# Fitting a minibinder to a rhodanese-like protein

The surface this binder covers combines loops, strand residues and two helical stretches, with hydrophobic side chains lying near aspartates and accessible backbone groups. It belongs to a rhodanese-like domain-containing protein from an unclassified Amycolatopsis, and the binder is a 63-residue, three-helix miniprotein. Every structure and binding effect described here is computed, not measured.

Target sequence: MKPRILQFETPAPNQAVTYFGRELGFEVDPVDLAEDLAEGRTDGYVLAETRGAEAYARARIPGAIHLPYKNITEDSTRDFDKNLVYVCYCESIHCNAATQGALRLSALGFTAKRLSGGITTWQNAGYPTETAHLSPLRTLER

Starting binder: SSEREELIRLARKLIKKYGIKSPTHRQQALVLVIEEYLAKGKKPISPKELEKIIREFKKRISQ

Predicted structure:
Amino acid sequence: MKPRILQFETPAPNQAVTYFGRELGFEVDPVDLAEDLAEGRTDGYVLAETRGAEAYARARIPGAIHLPYKNITEDSTRDFDKNLVYVCYCESIHCNAATQGALRLSALGFTAKRLSGGITTWQNAGYPTETAHLSPLRTLER
Amino acid sequence: SSEREELIRLARKLIKKYGIKSPTHRQQALVLVIEEYLAKGKKPISPKELEKIIREFKKRISQ
């Protein structure tokens, strides 16, 4: 009786090298990112929060820029540094906003990766988030 | 628009003034400035207000 995990034919080893090499190139593991942030290794990449404004305001990974994937256009990104790696993330394994963000950035010539598991996996692992308002001007809006 | 372009130009000058050298930090600062511009309904951010944004950002990343 064939195991259910073997129900689909497994690709040949040389194809697997290509596939898994690309996975390592496109994905960022939460544990690696958490270690980089804790050790101050923050240069060369920028976290991109691809959810909407309410999600970003509710909680975000430290240092993340707000970059809703629907807002990624040639015009909106004209001032973006193309030498940075944009690490896109969204809610969880059940959302595709990070994939759409990475796709749109890549189509515009930016280098992109995706954070595996979104902010949900990040929070479940106990890693820190930011919730404070980032702008001093918000306290002056009175 | 030309208002956005002028805002970014001044922001880049202030980023240099406050010694923000990391390309990552510079990108974070620029997006923060644009978010504030949009939050004000695309009304001009004064040079004084903009300097406060960049100064406080520098302070935060230096912690």

A script chooses the substitutions, and each round is compared with the current lead, initially the starting binder. Substitutions always refer to the binder and are made in groups, so their individual effects remain uncertain.

## I8V+L38R

What do a smaller side chain in helix 1 and a new charge in helix 2 do? Predicted affinity rises, and this variant becomes the current lead.

Val8 rests against the target's Asp79, as isoleucine does. Leu38 has no lasting target contact, and its replacement only grazes the target's His66 and Asn71. Elsewhere, binder Leu30 gains packing on Asp79, and binder Thr24 adds contacts with target Thr42 and Asp43, so the benefit may come from a subtly different seating.

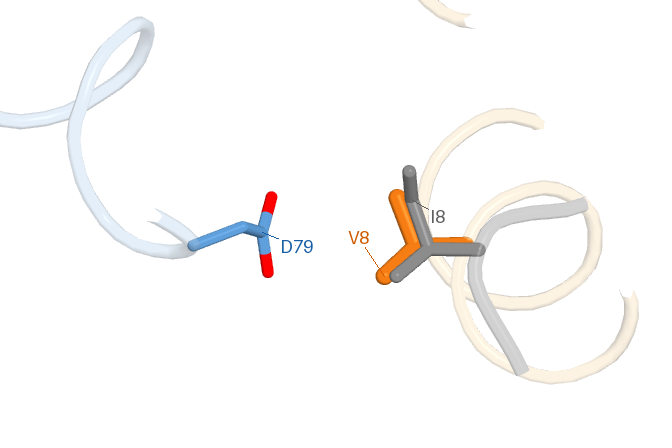
I8V beside target Asp79, with the old side chain gray, the new one orange and target residues blue. The close-ups each come from a single predicted structure, whose polar contacts are dashed; the description keeps to bonds found in a majority of the models.

## K13E+K21E

How does the binder respond when two lysines become glutamates? It is a far poorer predicted binder, with no reliable pose.

Neither Lys13 in helix 1 nor Lys21 in the following loop holds a steady target contact, so lost contacts offer no explanation. Lowering the net charge by four units might disturb the fold or discourage approach to the target's aspartates.

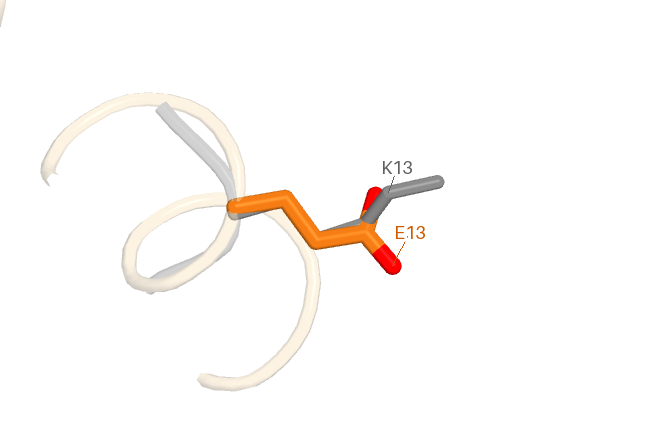
K13E, with no target residue close enough to draw.

## R9K+H25E+I34L

What comes of one change in helix 1 and two in helix 2? The trio is expected to help, and all three join the current lead.

Position 9 stays clear of the target. Glu25 gives up histidine's faint touch on target Thr42, while Leu34 newly brushes target Phe80. A few contacts elsewhere disappear, leaving the gain without a clear interface explanation. Leucine's greater helix propensity than isoleucine could contribute.

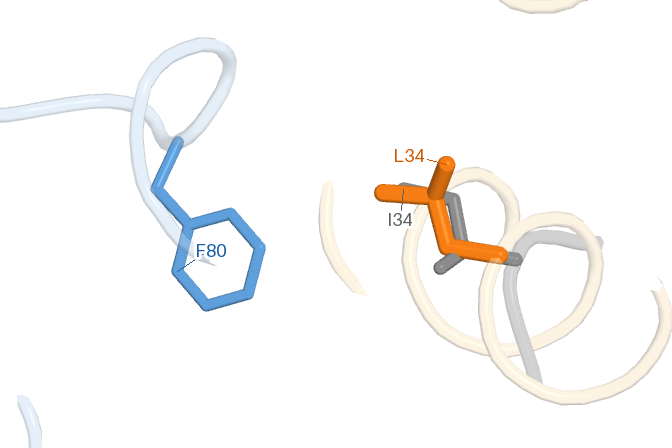
I34L near target Phe80.

## Q27H+Q28N

Can histidine and asparagine stand in for two glutamines in helix 2? The pair is predicted to destabilize the complex and is dropped.

Gln27 packs against target Phe80 and Leu84 while hydrogen bonding to Tyr86 and the Asp81 backbone. Histidine preserves the packing and the Tyr86 bond but misses that backbone. The shorter Asn28 still meets target Ile65 but loses glutamine's bond to the Gly63 backbone. Glutamine's reach probably matters at one or both sites.

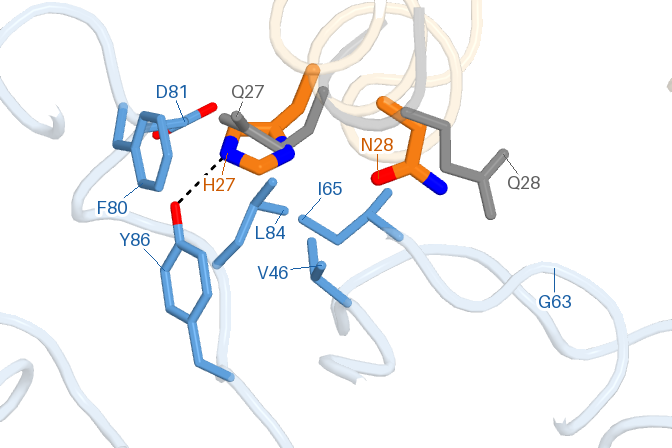
Q27H+Q28N with target residues including Gly63, Ile65, Phe80, Asp81 and Tyr86.

## V31M+R60L

What happens with methionine in helix 2 and leucine near the end of helix 3? Predicted affinity falls sharply, and the model cannot place the binder confidently.

In the current lead, Val31 nestles against target Ile65 and Phe80, and Arg60 lies on target His133. Methionine may be too long for valine's hydrophobic spot, although the arginine's removal could also be responsible.

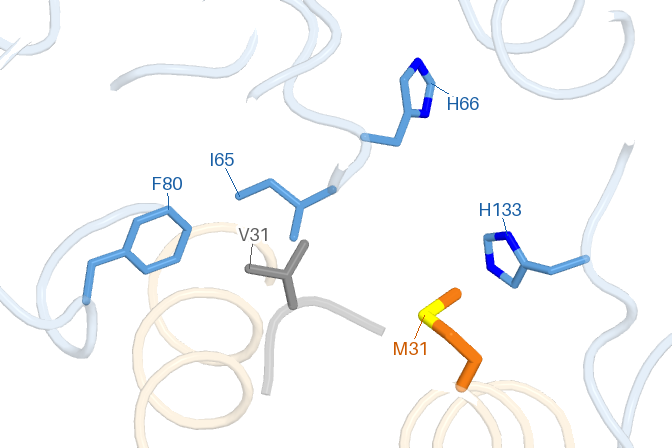
V31M laid onto the earlier design's pose, with target Ile65, His66, Phe80 and His133.

## S22A+L34Q

How does removing one polar group and adding another play out? The combination is expected to hurt badly, and no dependable pose emerges.

Ser22, in the loop before helix 2, hydrogen bonds to target Asp43 through a hydroxyl that alanine lacks. Leu34 only skims target Phe80, but glutamine there might weaken packing within the binder itself.

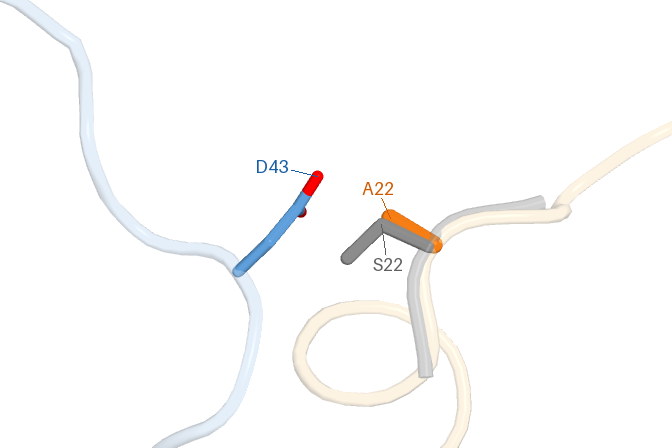
S22A beside target Asp43.

## L7A+E36L

What follows from taking a leucine out of helix 1 and putting one into helix 2? The result is a better predicted binder and takes over as the current lead.

Position 7 has no steady target contact either way. Glu36 touches target Leu137, hydrogen bonds to Ser135 and forms a salt bridge with Arg138. Leu36 trades the polar links for packing across Pro136, Leu137 and Leu140, and binder residues Glu35, Ala39 and Glu49 gain contacts on the same patch. Covering these greasy side chains plausibly outweighs the salt bridge, though L7A may share the credit.

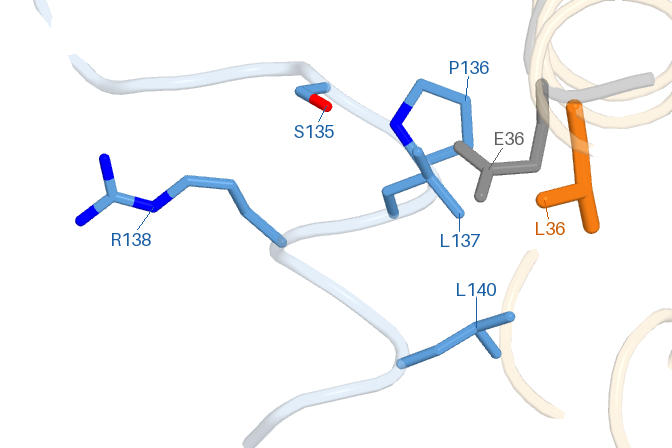
E36L with target Ser135, Pro136, Leu137, Arg138 and Leu140.

## R12H+Q27M

How do histidine in helix 1 and methionine in helix 2 compare with the residues they replace? The variant is inferior by the score and is set aside.

His12 loses arginine's hydrogen bond to the backbone of target Asp79. Met27 still lies against target Phe80 and Leu84 but makes neither of glutamine's bonds, to Asp81 and Tyr86. Hydrophobic contact alone seems not to make up for these polar anchors.

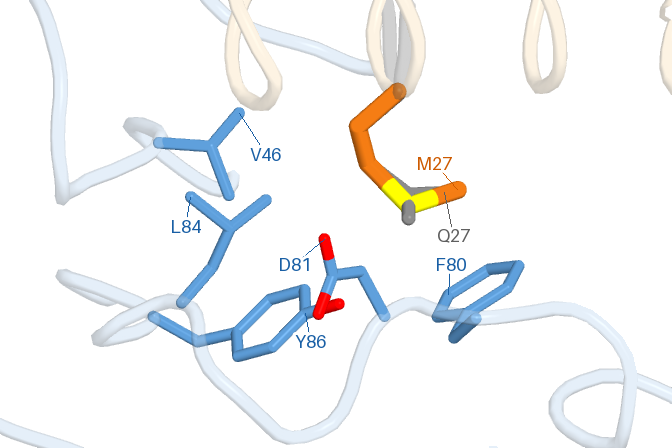
Q27M among target Val46, Phe80, Asp81, Leu84 and Tyr86.

## Q27R+K52Q

What if helix 2 gains a positive charge and helix 3 loses one? The swap is predicted to destabilize the complex severely, leaving its arrangement uncertain.

Arginine may be too long and too highly charged for Gln27's place beside target Phe80 and Leu84. Lys52, meanwhile, hydrogen bonds to the backbone of target Leu140 and Arg142, which a shorter, neutral glutamine might struggle to do.

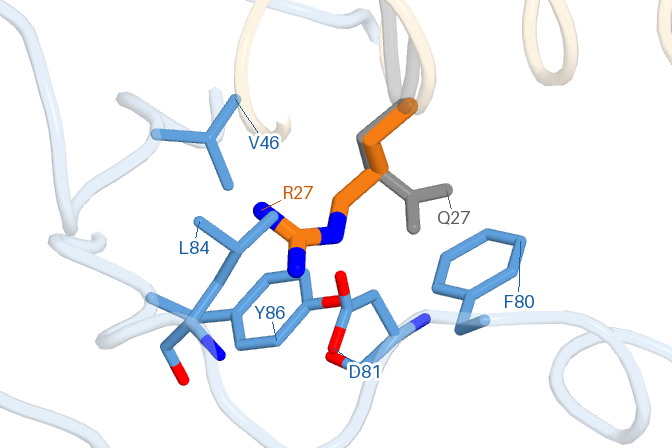
Q27R laid onto the earlier design's pose, with target Phe80, Asp81, Leu84 and Tyr86.

## V8A+E49Q

What is the effect of trimming position 8 again and neutralizing a glutamate in helix 3? Predicted affinity drops a long way.

Gln49 packs on target Leu140 just as glutamate does, but Ala8 hardly reaches target Asp79. Binder Arg12 also exchanges its bond to the Asp79 backbone for a salt bridge. Position 8 may need at least valine's bulk to seat helix 1, although an effect of the lost charge cannot be excluded.

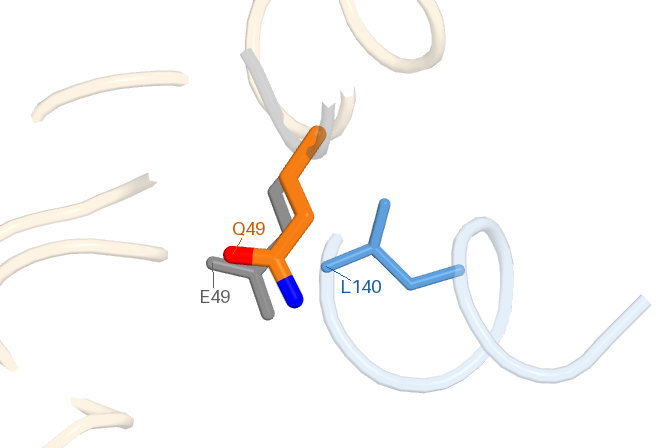
E49Q beside target Leu140.

## R4H+Q28F+L36V

How does the design fare with a new ring in each of the first two helices, plus a smaller residue at 36? It is a much poorer predicted binder, without a trustworthy pose.

Arg4 forms a salt bridge with target Asp79 and bonds to the backbone of Asp75 and Ser76, a network histidine is unlikely to span. Phe28 cannot supply glutamine's bond to target Gly63, and Val36 probably covers less of the target's leucine patch.

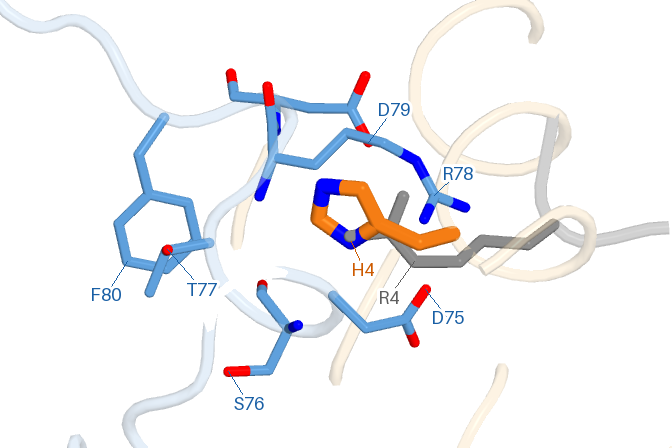
R4H laid onto the earlier design's pose, with target residues Asp75 through Phe80.

## Q28A+R60Y

What do alanine in helix 2 and tyrosine in helix 3 bring? Together they are expected to hurt considerably.

Tyr60 keeps arginine's packing on target Leu134 and adds hydrogen bonds to Glu130 and the Gly63 backbone. Ala28, however, loses its own link to Gly63 and scarcely meets target Ile65, while binder Leu36 slips off target Leu137. The new bonds apparently fail to compensate, which fits Gln28 being an anchor.

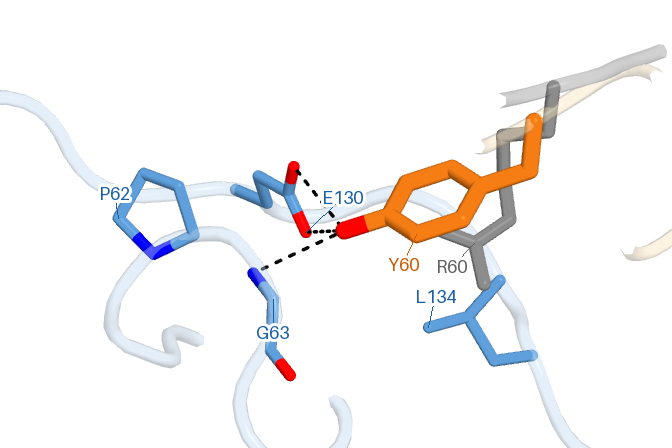
R60Y with target Pro62, Gly63, Glu130 and Leu134.

## R12S+A39G

Does it matter if one side chain shrinks in helix 1 and another vanishes in helix 2? Predicted affinity falls, so the current lead stays.

Ser12, like histidine earlier, loses the bond to the backbone of target Asp79. Gly39 gives up alanine's contact with target Leu137, and glycine's flexibility may also loosen the helix.

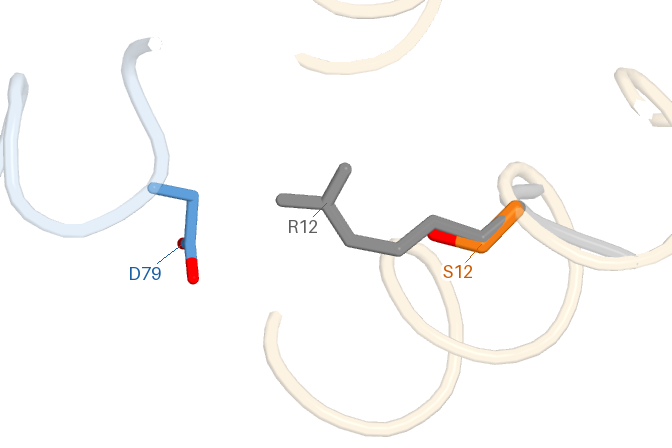
R12S near target Asp79.

## R12Y+E35H

What happens when aromatic rings replace charged residues in helices 1 and 2? The variant is far inferior by the score, and its placement is unresolved.

Tyrosine may be unable to reproduce Arg12's reach toward the backbone of target Asp79. Histidine could also fit awkwardly where the flexible Glu35 rests on target Pro136, but without a pose both ideas are tentative.

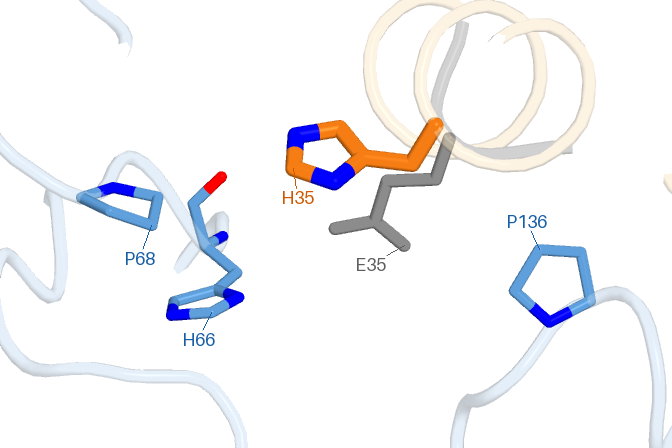
E35H laid onto the earlier design's pose, with target His66, Pro68 and Pro136.

## P23K+E35Q

How does helix 2 take a lysine at its start and a glutamine further along? Predicted affinity is essentially unchanged, and the current lead is retained.

Lys23 keeps proline's packing on target Leu84, and its backbone NH, which proline lacks, bonds to target Asp43. Gln35 shifts from target Pro136 to Leu137, while binder Leu36, Ala39 and Glu49 each lose a contact with the target's leucines. The gains and losses may cancel.

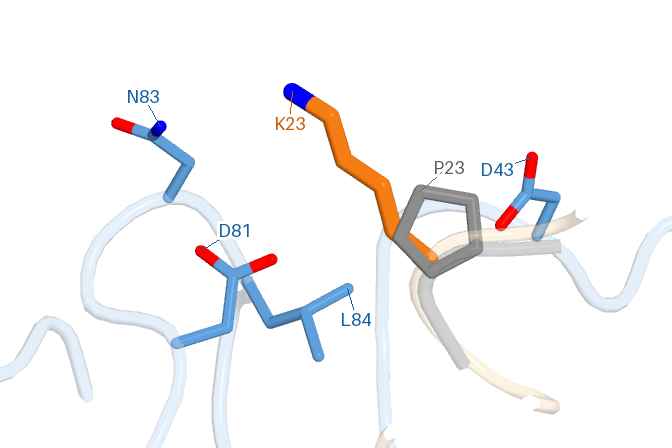
P23K with target Asp43, Asp81, Asn83 and Leu84.

## L34W+E56R+R60E

What comes of a tryptophan in helix 2 and two charge reversals in helix 3? The set is predicted to destabilize the complex greatly and is discarded.

Glu56 forms a salt bridge with target Arg142, whereas Arg56 puts a like charge beside it, a probable source of repulsion. Glu60 retains little of arginine's packing on target Leu134. Trp34 presses on target Ser76, which leucine only brushes, but binder Arg12 and Leu30 lose contacts with target Asp79.

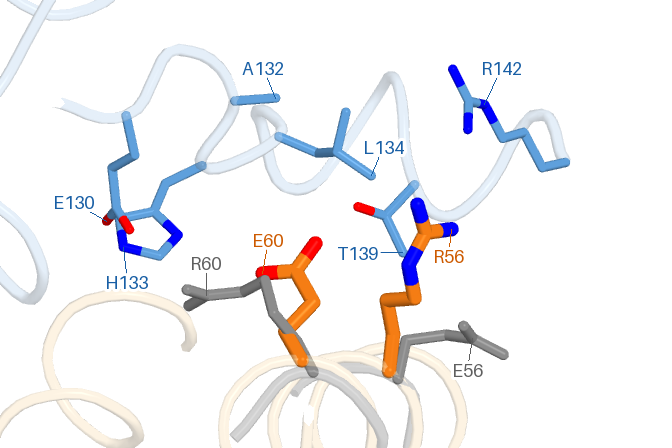
E56R+R60E with target residues including His133, Leu134, Thr139 and Arg142.

## L30H+A39F

How do histidine and phenylalanine sit in helix 2? Predicted affinity falls steeply, and the binder has no convincing pose.

Leu30 lies against target Asp79, and the more polar histidine may upset that fit or the binder's core. Phenylalanine could crowd target Leu137, which the small Ala39 already touches.

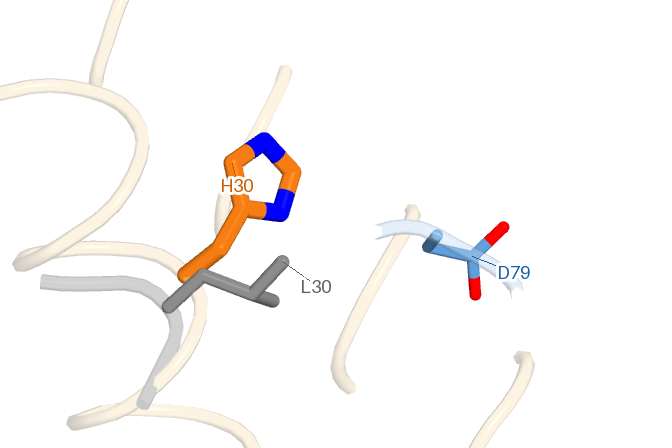
L30H laid onto the earlier design's pose, beside target Asp79.

## What this target wants

The best design is the one reached with L7A+E36L, and it also carries I8V+L38R and R9K+H25E+I34L. It is a far better predicted binder than the start, with a confidently modelled interface.

Final binder: SSEREEAVKLARKLIKKYGIKSPTERQQALVLVLELYRAKGKKPISPKELEKIIREFKKRISQ

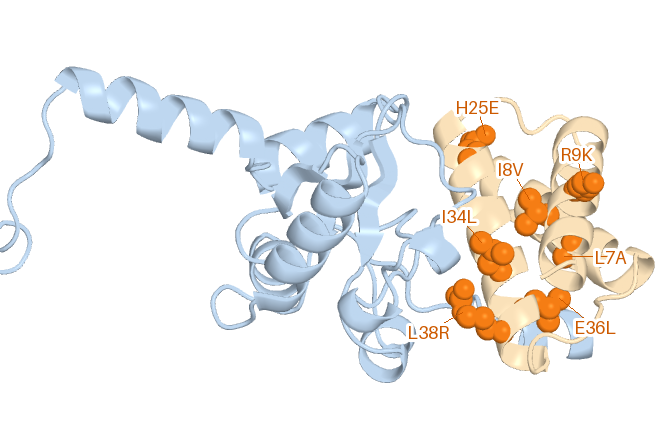
The final complex, with the target pale blue, the binder pale orange and side chains that differ from the start as orange spheres.

The predictions favor long polar side chains that reach the target's backbone. In helix 1, binder Arg4 and Arg12 do this along the stretch from target Asp75 to Asp79, with Val8 providing packing. In helix 2, Gln27 and Gln28 bond to the backbone of target Asp81 and Gly63 while lying against hydrophobic neighbors. Every variant replacing Arg12 or either glutamine ranks lower, though always alongside other substitutions.

They also favor modestly sized nonpolar residues: binder Val31 against target Ile65 and Phe80, Leu30 against Asp79, and Leu36 and Ala39 on the target's patch around Leu137. Binder Thr24 adds bonds to the target backbone, while helix 3 offers Lys52 to the backbone of target Leu140 and Arg142, and acidic Glu56 to the charge of Arg142.

Binder positions 23 and 35 appear to allow some variation. The predictions argue against shortening the polar anchors, enlarging the residues at 31 or 39, placing a positive charge at 56, or making both Lys13 and Lys21 acidic.